Student: The target is a DUF11 domain-containing protein from Rathayibacter: MTHDHTGPTKDIVLGDGWSIEDNSAANPGRRTLVSAAIWTVPAVGVAIATPAAAASGSGAAANAQPARADLRITYVAWNAQGGQQDVPADGTFHADNGLFVHAKVINDGPDTITGVRASLTLPHYSIQMNSARPHFPVSGNGWDYVIDYLDTGDNRRWVFVFQNASQKLAPGQTAEIVINFWTIPDAGRTEDGIKPFVLFGPTNAEDTNSGNNGKLTDNSFNVHT

The starting minibinder is: SDDDDKVVLILKNDKGKRVTVTIRPDGDDLRVRLKKKYGSKDLLVYRSREAVQRVLQNIEALV

Predicted structure:
């Protein structure tokens, strides 16, 4: 398990186009974080570095006009993975039931974009994303898992982020995503009135109208485990 | 509480956007605050190098 300290890839590299603003002159574009309060192995620094491509192109990119697009969510619904016949009559799912969310987005323009991001927000208490598989099952060509986290400001809601970096959307074109999830194992938990929330955004463009790119499902479901 | 057990990074992108990232422990998790010009967002991620890597590699998606 010992990592080679001389390896060239030990740094945590920032995302493309991002850099550390407040660098010391001694180590431009790279910052070592040493904090026993954060790491479980004190005395080991974690280096954070600006991507070489982003650093080399930052001046030119700062002057470029980004593409502009209005991504509008046009559809969001949930169903049981086995289809409508597997939805209980009272809308109550139990332990280890499989569900999915299906959502669609259109680019209202004015520009063509490449790259679409989607997030799914679910309650943390009663839902799982099959923790035995590090990549969440996503139907839809080109979608990849990005990150998940708990949103501490909203009752521990669990947010899953996906992106389709190669998805090209000209004005009037659509994209869609299908995201599978499951109810937790039997643990004596109850949550009613669950409505998944989906939010779309561009990865490489300015979103000109953020008021129409997210939507809750119209129908709710319950989880009793 | 405590300011002396946190890490702060000030990040900027090539479009002029700035985000202040504050990371502090929260039990078996890390609490990450992403502060933007017009708001902030608090996240809990696992207390691991890999979770911090995913946050920092994906700042654009989180803000």

All structures and binding outcomes here are computed rather than measured.

Does N13Y+I23M+E60I damage the interface?

Tutor: Yes, predicted binding suffers badly. In the parent sequence, N13 rests against target W18, E60 hydrogen-bonds to that tryptophan, and I23 contacts target I38. Isoleucine cannot supply E60's side-chain hydrogen bond, but the variant has no reliable placement, so the cause stays open.

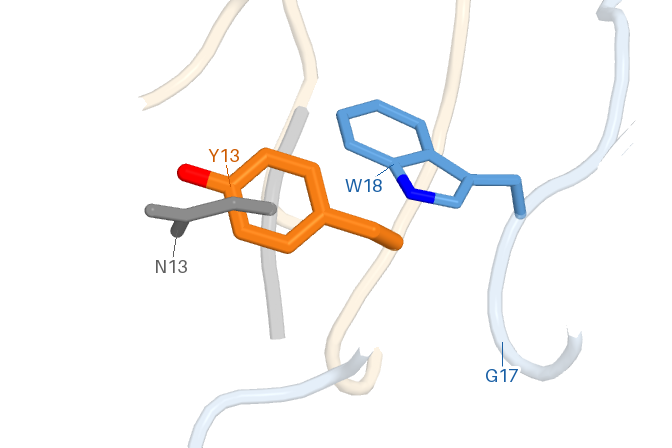
N13Y beside target G17 and W18, with the old side chain gray, the new one orange and target residues blue. Throughout, dashed lines are the polar contacts of just the one model drawn; some don't hold up in repeat predictions, and the text doesn't count them.

Student: Suppose I say R18V+R31Q+K41I would impair recognition. True?

Tutor: True, severely, by prediction. Binder R18 forms a salt bridge with target E21, R31 hydrogen-bonds to target T152, and K41 grazes target Y149. No dependable complex emerges once they change. Removing these positive charges, salt bridge included, may be responsible.

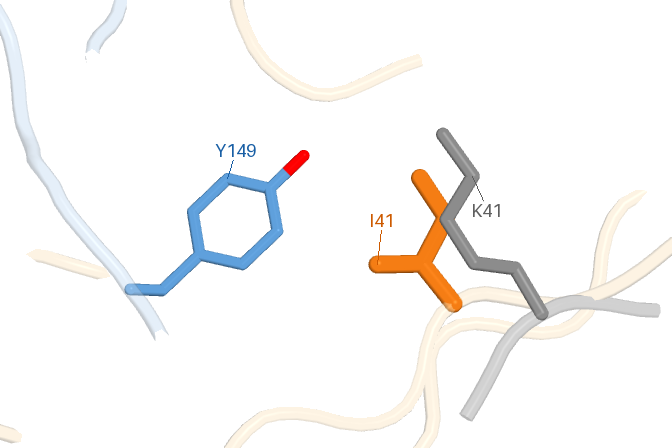
K41I beside target Y149.

Student: What is the expected outcome of Y46G?

Tutor: Probably diminished binding. Neither residue keeps steady contact with the target. Binder Q57 gains contact with target V13, but R31 loses its hydrogen bond to target T152, and V52 leaves target I12. Glycine may loosen the binder strand it occupies.

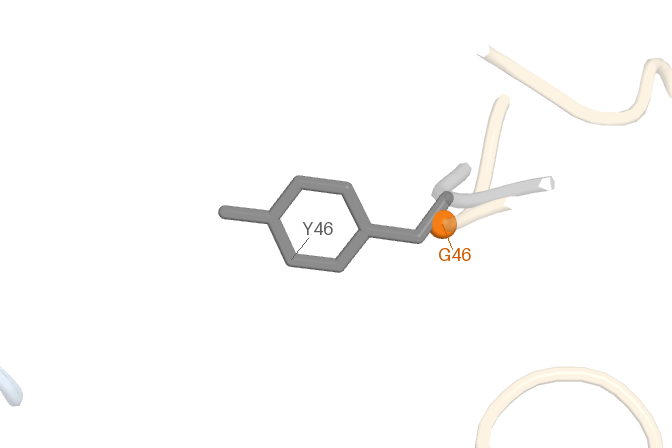
Y46G, with no target residue close enough to draw.

Student: Does D29F harm the interface?

Tutor: Yes, binding likely suffers. D29 has no lasting target contact, whereas phenylalanine brushes target W158, which binder Y46 now also meets. Binder R31 and D42 lose hydrogen bonds to target T152, and V52 again leaves I12. The aromatic contact apparently fails to compensate.

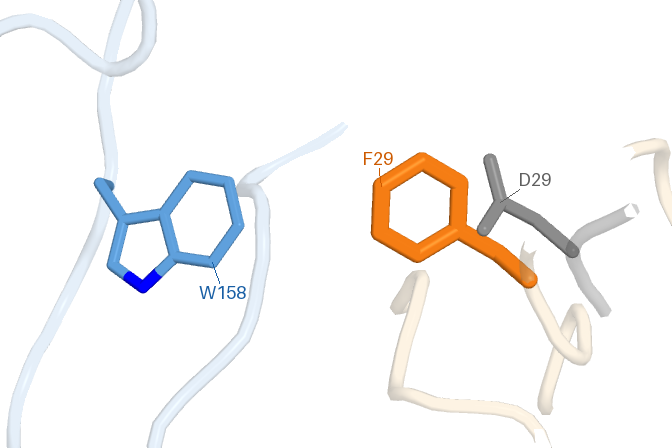
D29F beside target W158.

Student: Is it true that R47L+S48D+Q53V would impair recognition?

Tutor: Yes, the predicted loss is large. In a binder loop, R47 hydrogen-bonds to the backbone of target A37 and I38, while S48 skims target W39. Helix residue Q53 lies against target I12. Leucine cannot replace arginine's hydrogen bonds, though without a credible bound structure that is only a suspect.

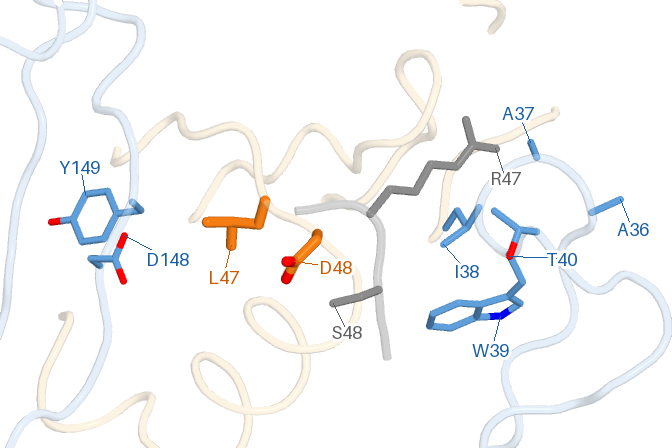
R47L+S48D laid onto the parent's pose, near target A37, I38, W39 and D148.

Student: What should I expect from V7A?

Tutor: Probably unchanged binding. Valine, in the binder's first strand, leans on target I38; alanine only grazes target V34, S35, I38 and W39. Binder L30 gains contact with W39, perhaps compensating. The parent sequence remains the starting design.

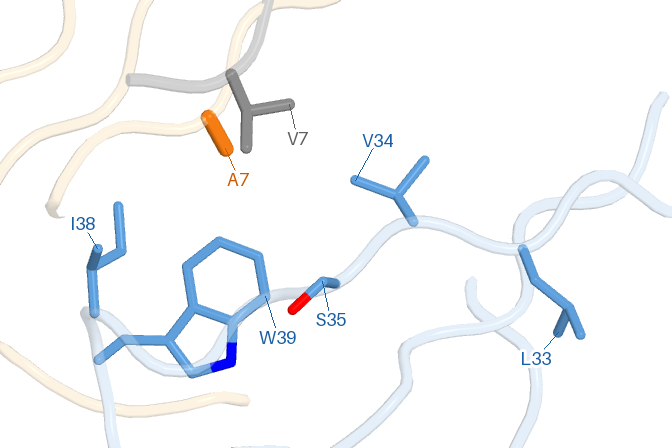
V7A near target V34, S35, I38 and W39.

Student: Does I10N damage the interface?

Tutor: No, it likely benefits binding, and it joins the parent sequence. Both residues pair with target E21 through the backbone, but asparagine gives up isoleucine's packing there. Elsewhere, binder P25 settles against target I38, and R47 against I38 and W39. A polar side chain may suit the acidic neighborhood better, or the gain may come from those distant contacts.

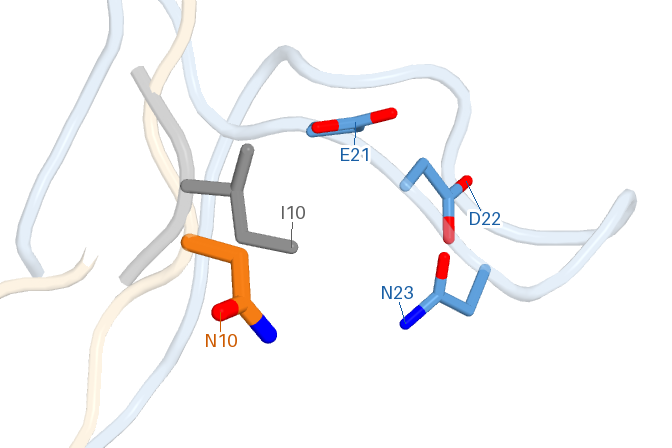
I10N beside target E21, D22 and N23.

Student: Would D14E+R49S+A61G impair recognition?

Tutor: Yes, it is predicted to fall sharply. Binder E14 preserves the backbone bond to target G17. Serine, however, loses R49's hydrogen bond to the backbone of target K10 and hardly reaches target I12, while G61 nearly loses target R117. The binder shifts, with P25 leaving target I38 and K41 leaving target Y149. Shortening these helix side chains plausibly removes support.

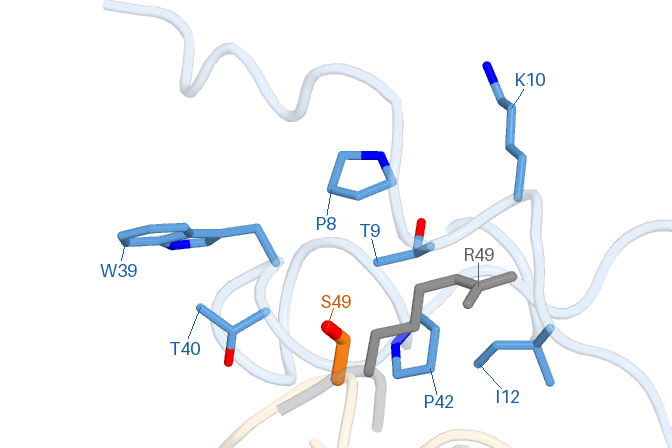
R49S near target K10, I12 and W39.

Student: What is the likely outcome of N10I+R49P+R54D?

Tutor: Much weaker predicted binding. Restored isoleucine again lies against target E21. Proline meets target K10 and W39 but lacks R49's hydrogen bond. Aspartate keeps target I147 while losing R54's contact with Y145 and its bond to the V146 backbone. Both arginines look useful, although this round cannot separate them from the reversal at position 10.

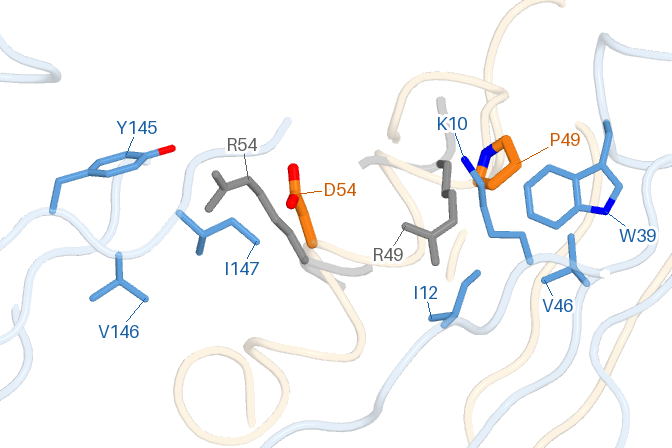
R49P+R54D near target K10, W39, Y145, V146 and I147.

Student: Does R54S alone hurt the interface?

Tutor: Yes, modelled binding suffers greatly. Like aspartate, serine retains target I147 but loses Y145 and the hydrogen bond to the V146 backbone. Since a neutral replacement also fares poorly, added negative charge need not be the explanation. Arginine's reach and hydrogen-bonding tip seem to matter.

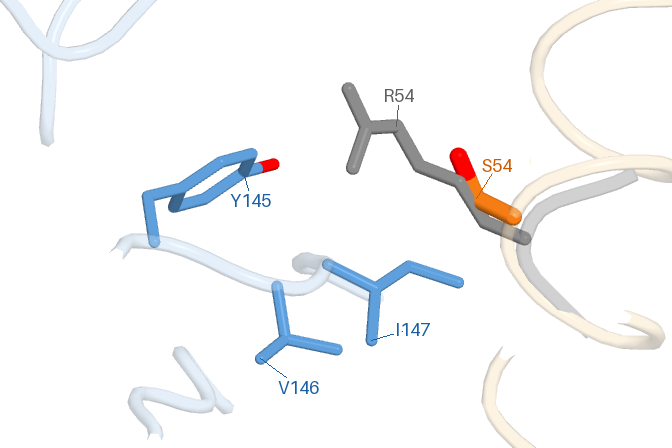
R54S beside target Y145, V146 and I147.

Student: Say I claim L43K+R47L+Q57N would impair recognition. True?

Tutor: True, and the predicted drop is steep, leaving no trustworthy pose. In the parent sequence, L43 rests on target Y149, R47 holds target I38 and W39, and Q57 skims target V13 through G15. Lysine puts a charge at a hydrophobic contact, and R47L again removes a hydrogen bond, but neither is tested alone.

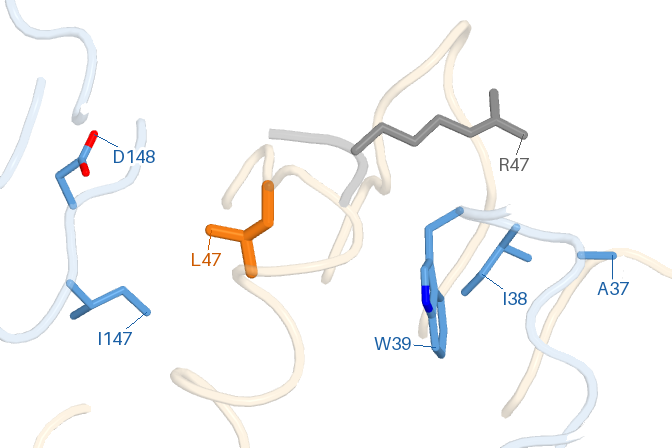
R47L laid onto the parent's pose, near target A37, I38 and W39.

Student: What do you expect from N10A+L11V+I59M?

Tutor: Probably greatly diminished binding. Binder A10 keeps the backbone bond to target E21, and M59 still touches target W18. Valine at 11 retains target L14 and W18 but trades I20 for S19. Binder K17 also leaves W18, and I23 leaves target I38. The shorter valine may underfill this hydrophobic patch, though the other substitutions could contribute.

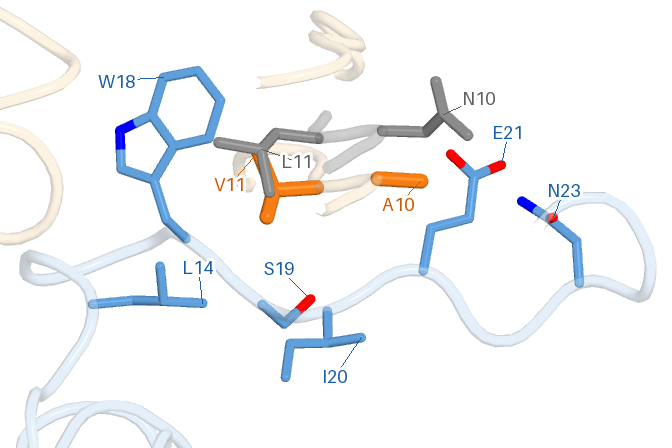
N10A+L11V near target L14, W18, S19, I20 and E21.

Student: Does V45I damage the interface?

Tutor: Yes, binding likely weakens. Valine sits against target Y149, yet the larger isoleucine scarcely touches it. Binder K41 loses its hydrogen bond and packing with that tyrosine, and R47 packs less on target I38. The extra carbon may disturb how this strand sits.

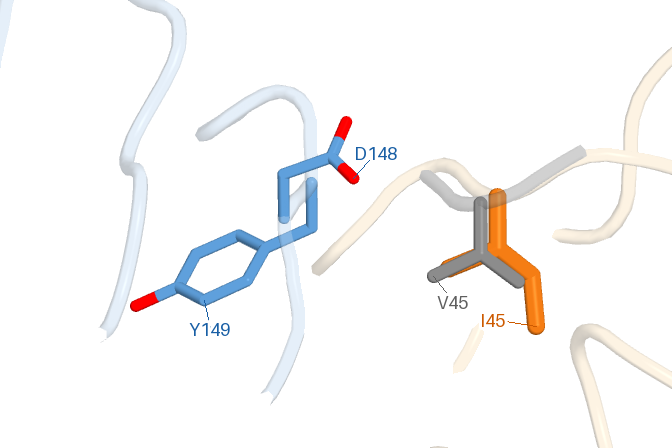
V45I beside target D148 and Y149.

Student: Is it true that N58Q would impair recognition?

Tutor: Yes, drastically, according to the prediction. N58, on the binder helix, lies against target V146. Glutamine keeps the amide and adds a carbon, yet no convincing placement results. Space may be tight, but the contacts don't explain so large an effect.

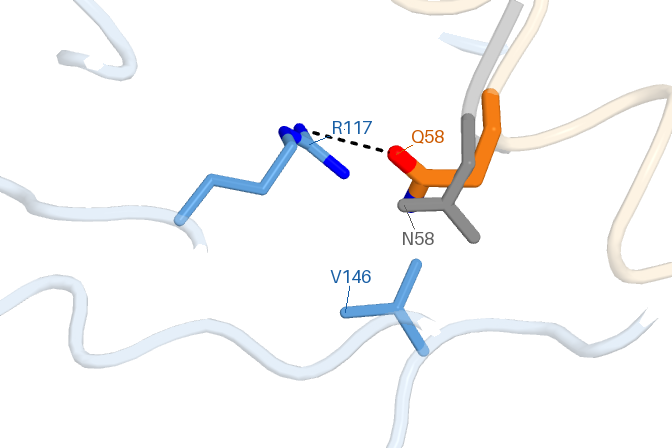
N58Q near target R117 and V146.

Student: What is the expected outcome of K17M+L43I+A61I?

Tutor: Probably improved binding, so all three enter the parent sequence. Binder M17 keeps contact with target W18, and I43 with target Y149. I61 retains target R117 and reaches V161 as well. Binder Q57 gains a hydrogen bond to the backbone of target V13, while V7 leaves target I38 and K41 leaves Y149. Fuller hydrophobic packing could explain the gain, but no substitution earns individual credit.

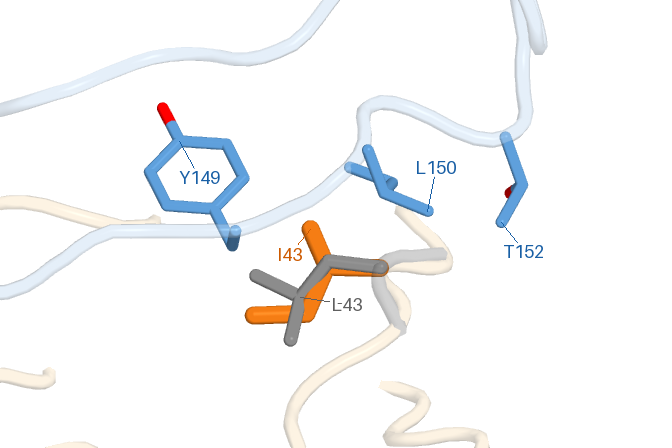
L43I beside target Y149, L150 and T152.

Student: Which design is best overall?

Tutor: The one carrying I10N+K17M+L43I+A61I, predicted to bind far better than the start, with a confidently modelled interface: SDDDDKVVLNLKNDKGMRVTVTIRPDGDDLRVRLKKKYGSKDILVYRSREAVQRVLQNIEILV

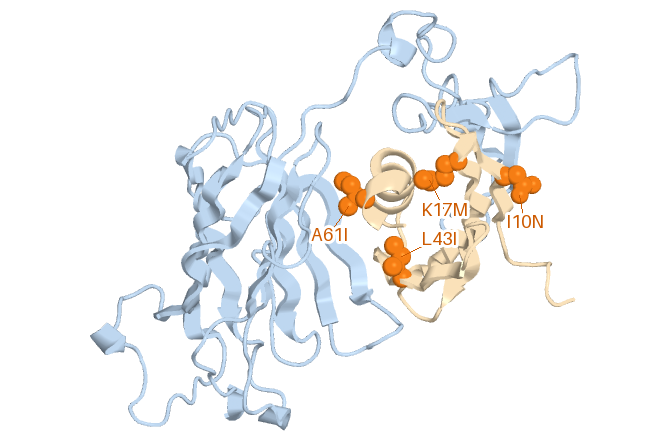
The final complex, with the target pale blue, the binder pale orange and side chains that differ from the start as orange spheres.

Student: What does this target want from a binder?

Tutor: The predictions favor backbone pairing on both sides: binder residues 10, 12 and 14 with target E21, S19 and G17, and binder 42 and 44 with target T152 and L150. Hydrophobic side chains accompany it, with L11, M17 and I59 around target W18, I43 and V45 on target Y149, and I61 reaching target V161.

They also favor asparagine over isoleucine at binder position 10, asparagine at 58, and arginine at 54 to reach target Y145 and the V146 backbone. R18, R47, R49 and E60 supply polar contacts that look worth keeping, though the evidence comes only from combined substitutions.

Position 7 tolerates alanine. Avoid shortening R54, enlarging V45 or N58, and introducing Y46G or D29F, which weaken predicted binding even though the original residues make no steady target contact.